The target is a ferrous iron transporter FeoA-like domain-containing protein from Fusobacteriota.

Target sequence: MACPITFAESNKTLKIVKILGGDRAKSKLLDRGLRVGEYLSMSKGSCRGNIILKTKTSKYAVGFGLASKIIVDEV

Starting nanobody, numbered sequentially along the chain: EVQLVESGGGLVQAGGSLRLSCAASGSILGEYLTRWYRQAPGKQRELVASIYSDGDTNYVDSVKGRFTISRDNAENTLYLQMNSLKPEDTAVYYCWDLSDSDGLLYYWGQGTQVTVSS

The two are predicted to dock like this:
């Protein structure tokens, strides 16, 4: 089922299907190239409170709060 | 309130075709993710096909090449074109849609019966 990326399985191929939190959250994620339709994988970072997102082109640390707004589907 | 209503099911001979429709009211169908599921007697409900907001699709292996999921945004309707039907495709088919609200809600249709005879 579709779920927040914070509950997704690590190192699986995921697709962003929805972003919660309106324009502010979408703008923050878009600044990093994260938008609906993007394929990525997730892992827990060594830094507490962070999630590591890996896209085709880039790798980012995203805080748990913002990450919880990213709804993904396992492909 | 959101309602999803499936139609197009029926009895068909093996090798035949059917087209299922799912009409939505109270929400925009497929704004995020929408799917077809099926449940055969005595089995768990299984995913059949997904269509994403950008038009990407995904299928369970047993239906690849035979079934096509599609969406008509103007009619607010989801379709499943089922070709080369097999008795193993006999099931109740359900549409499913991720809500357009601020939360993480999803809705099921009531289902439509597909029966494939040999």
């Amino acid at each position: 089922m579709a779920c927040p990326i914070t509950f997704a399985e690590s190192n699986k191929t995921l697709k962003i299907v929805k972003i919660l939190g309106g324009d502010r959250a979408k703008s923050k994620l878009l600044d990093r190239g994260l938008r609906v339709g993007e394929y990525l994988s997730m892992s827990k970072g060594s830094c507490r409170g962070n999630i590591i997102l890996k896209t085709k082109t880039s790798k980012y640390a995203v805080g748990f709060g913002l990450a919880s707004k990213i709804i993904v589907d396992e492909v | 309130e959101v309602q999803l209503v499936e139609s197009g099911g029926g009895l068909v001979q093996a090798g035949g075709s059917l087209r299922l429709s799912c009409a939505a009211s109270g929400s925009i169908l497929g704004e995020y993710l929408t799917r077809w599921y099926r449940q055969a007697p005595g089995k768990q409900r299984e995913l059949v096909a997904s269509i994403y907001s950008d038009g990407d699709t995904n299928y369970v292996d047993s239906v690849k090449g035979r079934f096509t999921i599609s969406r008509d945004n103007a009619e607010n309707t989801l379709y499943l074109q089922m070709n080369s039907l097999k008795p193993e495709d006999t099931a109740v088919y359900y549409c499913w849609d991720l809500s357009d609200s601020d939360g993480l809600l999803y809705y099921w249709g009531q289902g439509t019966q597909v029966t494939v005879s040999s």

All structures and effects on binding described here come from computation, not from experiment.

## Y32W, D56Q and S99F

Problem: What happens when each CDR receives one replacement: Y32W, D56Q and S99F?

Solution: Computed binding goes down sharply, and the variant has no reliable pose. In the starting design, Tyr32 rests against target Val17 and Lys18, and Ser99 makes a backbone hydrogen bond to that lysine. Asp56 forms a salt bridge with target Lys15 and a hydrogen bond with target Tyr39. Lost charge or added bulk could be responsible.

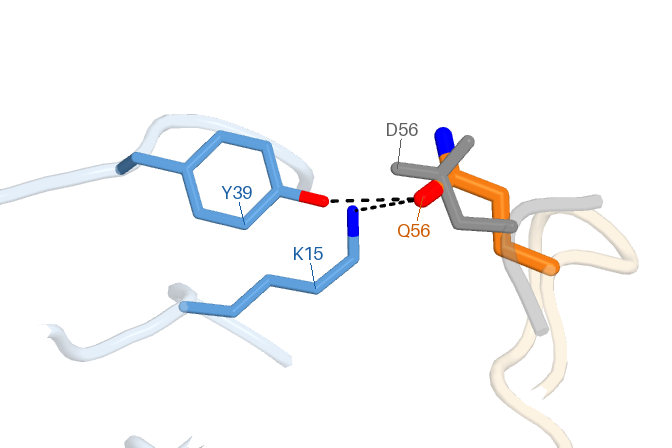
D56Q beside target Lys15 and Tyr39, with the old side chain gray, the new one orange and target residues blue. Each close-up shows one of several predicted models, with close polar atoms joined by dashes; a bond that most other predictions lack is treated as absent in the text.

## D56N

Problem: How does D56N, in CDR2, fare alone?

Solution: The variant is less likely to bind, by the model, and its placement is uncertain. Asparagine keeps aspartate's size and can hydrogen-bond, but it cannot form a salt bridge with target Lys15. This suggests that the negative charge matters.

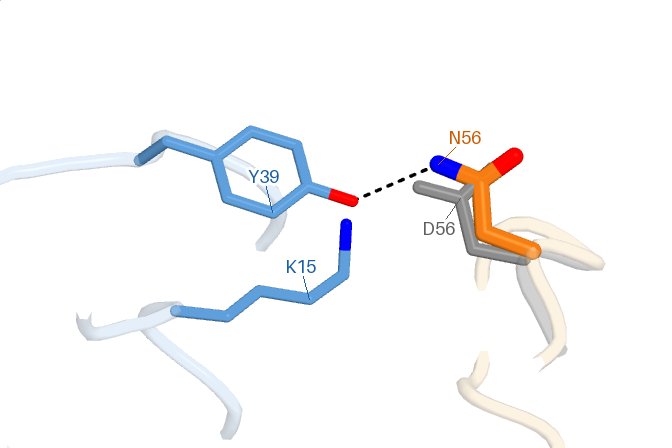
D56N with target Lys15 and Tyr39.

## L98F, S101G and D102T

Problem: What do L98F, S101G and D102T do together in CDR3?

Solution: Computed binding stays about level. Phe98 packs against target Ala2 and Ile71, whereas leucine only grazed Val17 and Lys18, and binder Asp100 gains a salt bridge to target Lys18. However, the backbone hydrogen bonds from binder positions 99, 101 and 103 to that lysine disappear. Gains and losses may cancel, and the starting design remains the running best.

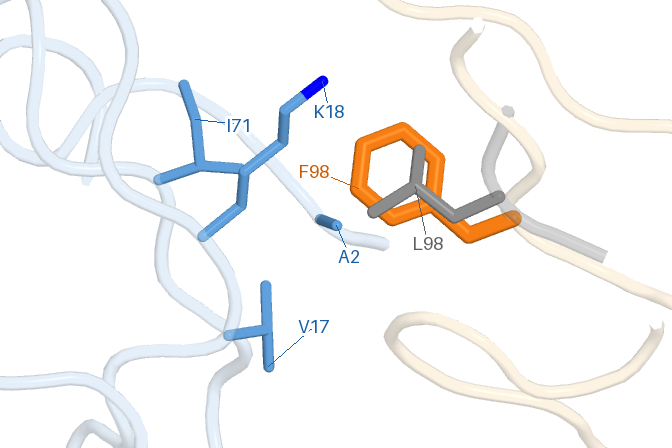
L98F with target Ala2, Val17, Lys18 and Ile71.

## S101G, G103A and L105G

Problem: What follows from S101G, G103A and L105G, all in CDR3?

Solution: The modelled interaction gets stronger, and this variant becomes the running best. Gly101 keeps the backbone hydrogen bond to target Lys18, Ala103 gives up its own, and position 105 has no lasting contact before or after. Binder Leu98 now packs against target Lys18, while Asp56 loses its packing on target Lys15 but keeps the salt bridge. The loop may settle better, though no single replacement can be credited.

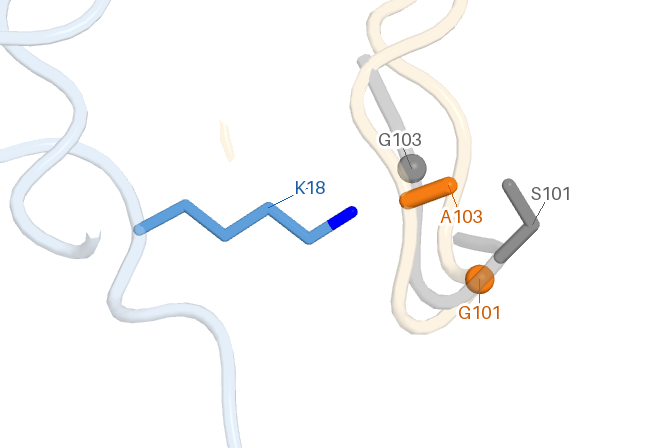
G103A and S101G near target Lys18.

## L33V, L98I and Y106F

Problem: How does the running best respond to L33V in CDR1 with L98I and Y106F in CDR3?

Solution: It becomes far less likely to bind, by the model, and no dependable pose emerges. Leu33 had rested on target Asp73 and Leu98 on target Lys18, while Tyr106 only brushed target Met1. Valine and isoleucine branch close to the backbone, which might disturb this packing, but the cause is unresolved.

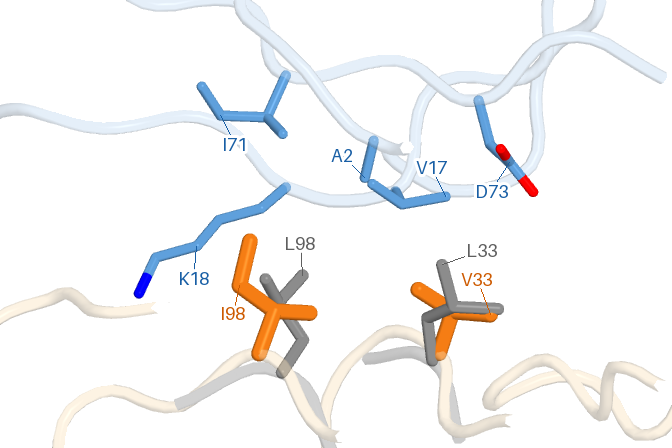
L33V and L98I with target Ala2, Val17, Lys18, Ile71 and Asp73.

## Y32F, R35E and D54N

Problem: What is the effect of Y32F and R35E in CDR1 with D54N in CDR2?

Solution: The set is computed to be highly unfavorable, leaving the pose in doubt. Arg35 had paired with target Asp73, and Asp54 with target Lys15. Glu35 would face a like charge and Asn54 is neutral, so losing both salt bridges is a plausible cause. Phe32 retains the ring that lay against target Lys18.

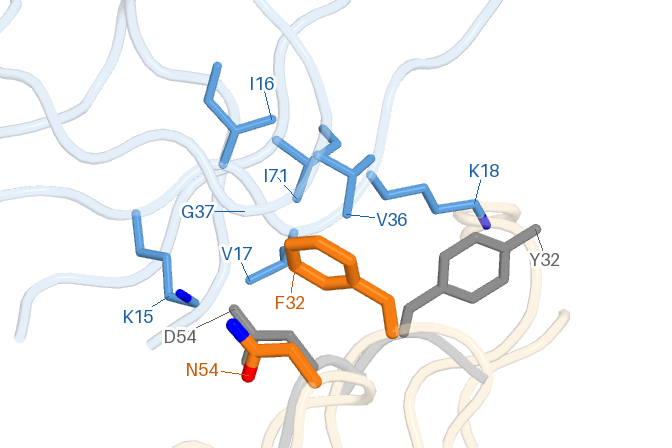
Y32F and D54N laid onto the earlier design's pose, near target Lys15, Val17 and Lys18.

## L104P

Problem: What does L104P do in CDR3?

Solution: It is expected to reduce affinity. Leu104 packs against target Pro4 and Ile71, while proline reaches only Pro4. Binder Leu98 also loses its packing on target Lys18, although Asp56 regains packing on target Lys15. Proline's short, rigid ring probably covers this hydrophobic patch poorly and may reshape the loop.

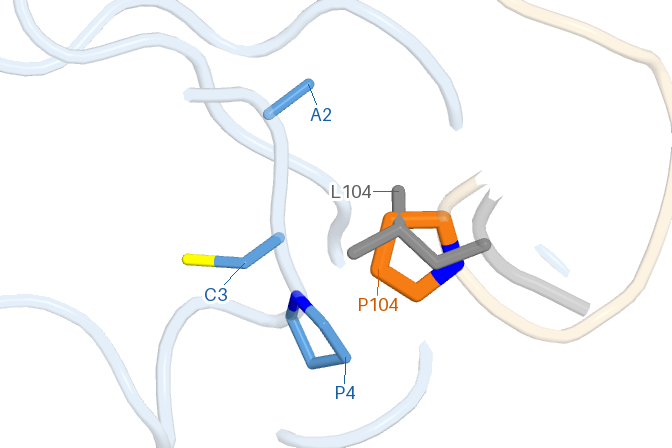
L104P near target Ala2, Cys3 and Pro4, with the old binder laid onto the new pose.

## Y52F

Problem: How does Y52F, in CDR2, affect the design?

Solution: Computed binding goes down. Phenylalanine preserves the packing against target Lys15, Val17, Asp73 and Val75, but it lacks the hydroxyl that hydrogen-bonds to Asp73. With the packing intact, that lost bond is the likely explanation.

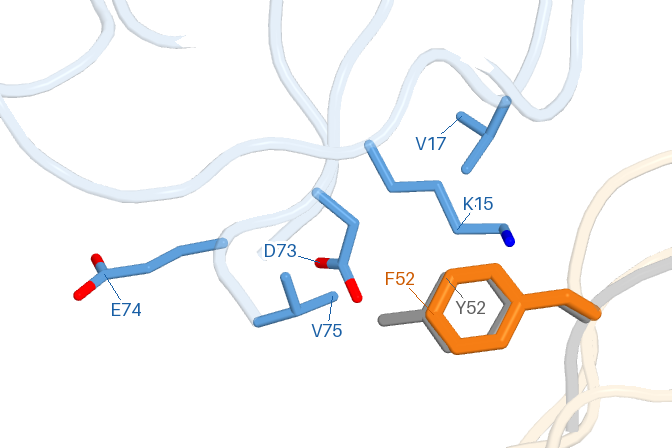
Y52F among target Lys15, Val17, Asp73, Glu74 and Val75.

## Y32K, Y52F and Y106F

Problem: What happens when Y32K, Y52F and Y106F replace a tyrosine in each CDR?

Solution: The modelled interaction gets much weaker, with no trustworthy pose. Y52F again removes the hydroxyl that bonds to target Asp73, and Lys32 puts a positive charge where a ring lay against target Lys18. Repulsion may compound the lost bond, while the part played by Y106F is unknown.

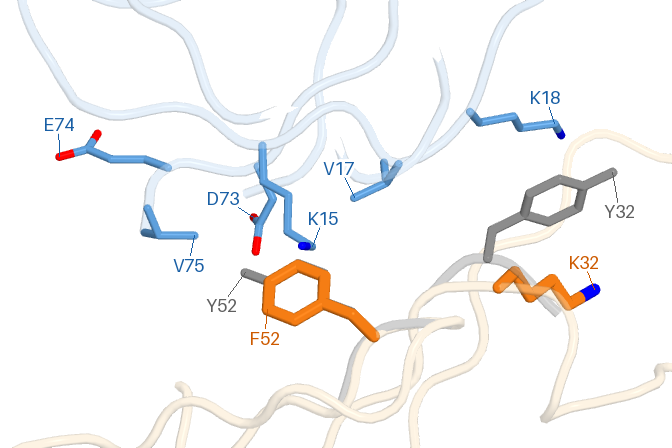
Y52F and Y32K laid onto the earlier design's pose, near target Lys15, Val17, Lys18 and Asp73.

## Y32W, W96R and A103Y

Problem: How does Y32W in CDR1 fare with W96R and A103Y in CDR3?

Solution: The combination is expected to reduce affinity greatly, and the binder cannot be placed reliably. Tyr32 had packed against target Lys18, Ala103 had grazed target Lys18 and Leu20, and Trp96 had lightly touched target Ala2. Larger rings could crowd the lysine, and arginine brings charge beside a nonpolar residue, but these effects cannot be separated.

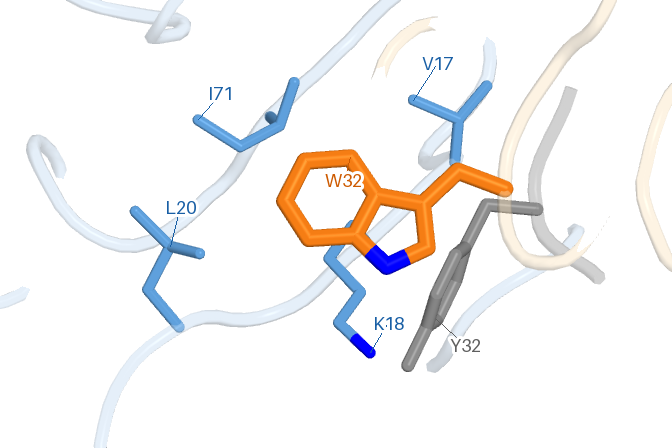
Y32W with target Val17, Lys18, Leu20 and Ile71.

## L98I

Problem: What does L98I, in CDR3, do by itself?

Solution: The variant is about as likely to bind, by the model, and the running best stands. Leucine's packing on target Lys18 gives way to light contacts with target Ala2, Val17, Lys18 and Ile71. This tolerance suggests that the earlier large drop involved L33V, Y106F or the combination.

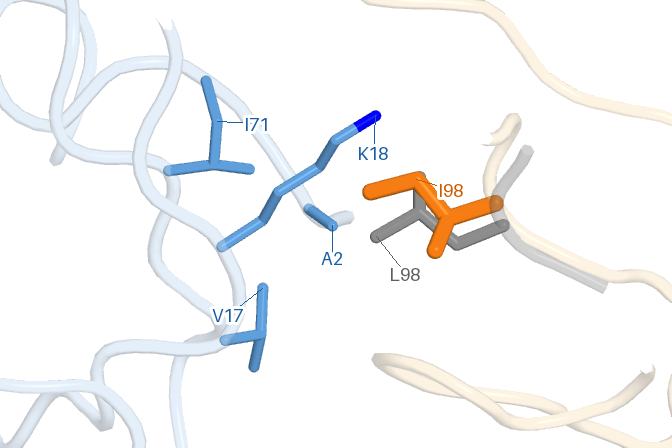
L98I with target Ala2, Val17, Lys18 and Ile71.

## L33I, Y52D and N58F

Problem: What comes of L33I in CDR1 with Y52D and N58F in CDR2?

Solution: Computed binding falls steeply, and the pose is unresolved. Asp52 removes a well-packed ring and replaces a hydrogen-bond donor to target Asp73 with a like charge, making it the leading suspect. Changing Leu33, which rested on the same aspartate, or Asn58, which skimmed target Val75, could contribute.

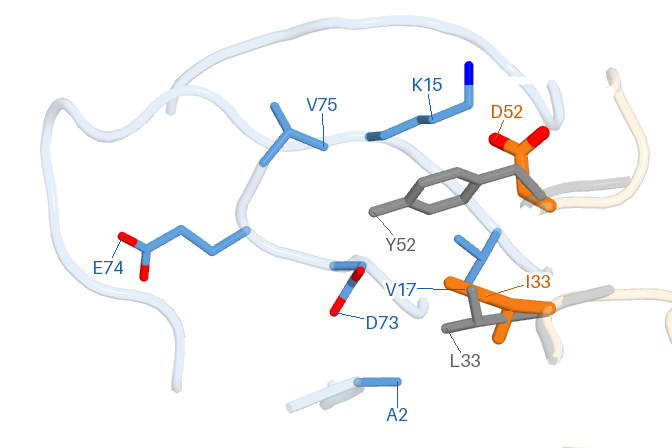
Y52D and L33I laid onto the earlier design's pose, near target Lys15, Val17, Asp73 and Val75.

## Y32I, D56V and L104M

Problem: How do Y32I, D56V and L104M, one in each CDR, work together?

Solution: They are computed to be strongly unfavorable, and no credible pose results. Valine can make neither of Asp56's polar bonds to target Lys15 and Tyr39, a loss consistent with the D56N result. Removing the ring beside target Lys18, or placing flexible methionine against target Pro4 and Ile71, may add to the cost.

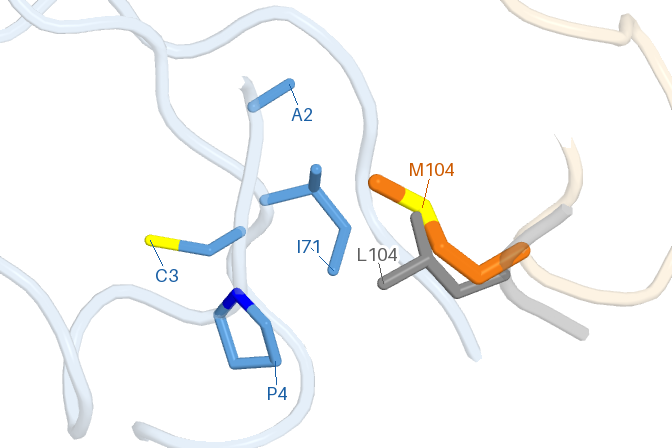
L104M with target Ala2, Cys3, Pro4 and Ile71.

## R35S, D56E and S99G

Problem: What results from R35S in CDR1, D56E in CDR2 and S99G in CDR3?

Solution: The variant is much less likely to bind, by the model, and its orientation is unclear. Ser35 cannot form the salt bridge to target Asp73. Glu56 keeps its charge but may be too long to fit target Lys15 and Tyr39, and Gly99 could loosen the backbone that bonds to target Lys18. Any of these might matter.

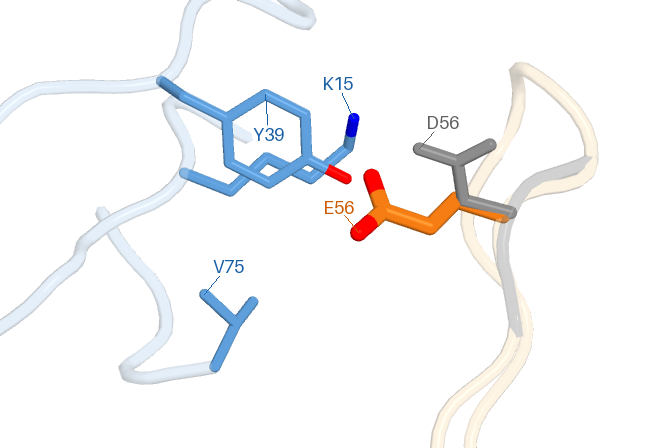
D56E laid onto the earlier design's pose, near target Lys15, Tyr39 and Val75.

## T57I, N58D and G101S

Problem: What do T57I and N58D in CDR2 do alongside G101S in CDR3?

Solution: The modelled interaction weakens greatly, leaving no dependable pose. Thr57 had no persistent target contact, Asn58 only brushed target Val75, and serine at 101 already made the backbone bond to target Lys18 in the starting design. The contacts do not explain this result.

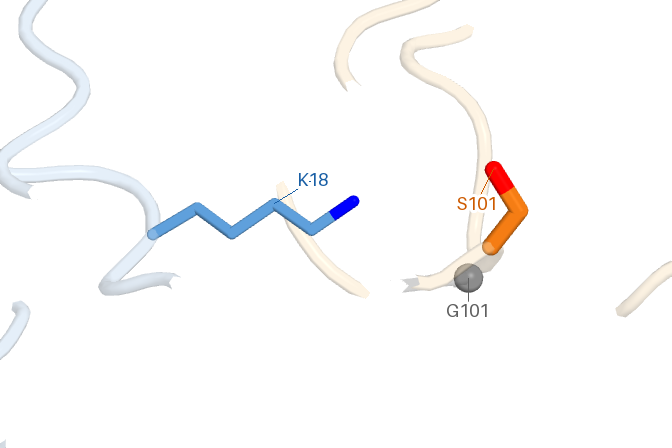
G101S beside target Lys18.

## Y32F

Problem: How does Y32F, in CDR1, fare alone?

Solution: Computed binding is essentially unchanged, so the replacement is not carried forward. Phe32 keeps the packing on target Lys18 and adds Val17, suggesting that the hydroxyl is dispensable here. This points toward R35E and D54N in the earlier variant that included Y32F.

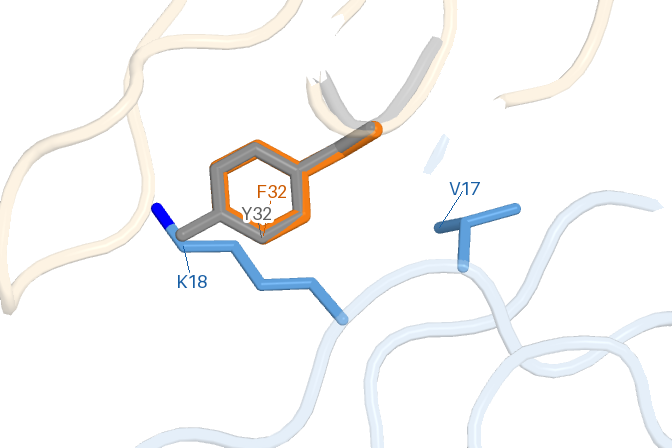
Y32F with target Val17 and Lys18.

## L104F

Problem: What is the effect of L104F in CDR3?

Solution: It is expected to enhance affinity and joins the running best. Phenylalanine keeps leucine's contacts with target Pro4 and Ile71 and extends to Ala2 and Cys3, while binder Trp96 now packs against target Ala2. The broad ring probably covers this nonpolar patch more fully, whereas proline covered less.

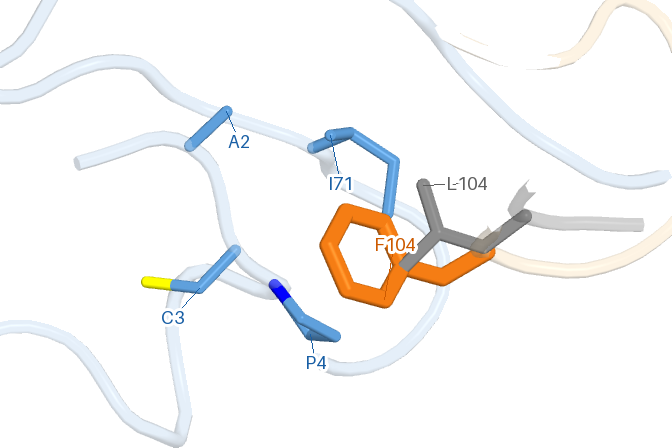
L104F with target Ala2, Cys3, Pro4 and Ile71.

## R35K, S99Y and D100E

Problem: What happens with R35K in CDR1 plus S99Y and D100E in CDR3?

Solution: Computed binding goes up, giving a new running best. Lys35 preserves the salt bridge to target Asp73, Tyr99 keeps the backbone hydrogen bond to target Lys18, and Glu100 only grazes that lysine, as aspartate did. Binder Ala103 gains a backbone bond to it, which may help, but no replacement can be singled out.

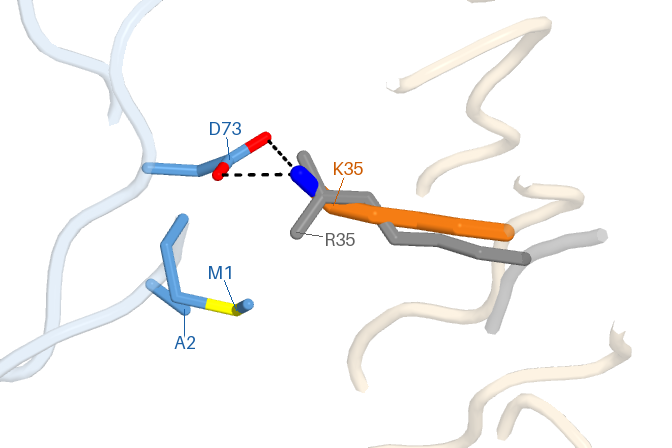
R35K with target Met1, Ala2 and Asp73.

## What the target wants from a binder

The best design overall carries R35K, S99Y, D100E, S101G, G103A, L104F and L105G. It is far more likely to bind than the start, by the model, and its predicted interface is moderately confident.

Final sequence: EVQLVESGGGLVQAGGSLRLSCAASGSILGEYLTKWYRQAPGKQRELVASIYSDGDTNYVDSVKGRFTISRDNAENTLYLQMNSLKPEDTAVYYCWDLYEGDAFGYYWGQGTQVTVSS

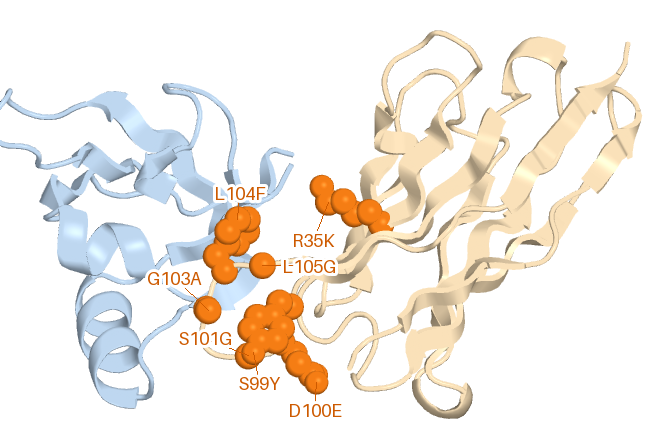
The whole final complex, with the target pale blue, the binder pale orange and side chains that differ from the start as orange spheres.

The predictions favor matching the charges on the target's strands: aspartates at binder positions 54 and 56 for target Lys15, and lysine or arginine at 35 for target Asp73. Position 52 prefers tyrosine, whose hydroxyl also bonds to that aspartate, with Leu33 packed alongside.

Target Lys18 is met by backbone hydrogen bonds from binder positions 99, 101 and 103, and by packing from Tyr32 and Leu98, where phenylalanine and isoleucine, respectively, are tolerated. The patch formed by target Ala2, Cys3, Pro4 and Ile71 favors phenylalanine at 104, with binder Trp96 nearby.

The predictions argue against neutralizing Asp56, removing Tyr52's hydroxyl or placing proline at 104. Less certainly, because the evidence comes from combined replacements, they also discourage losing the charges at 35 and 54 or setting like charges against target Lys18 and Asp73.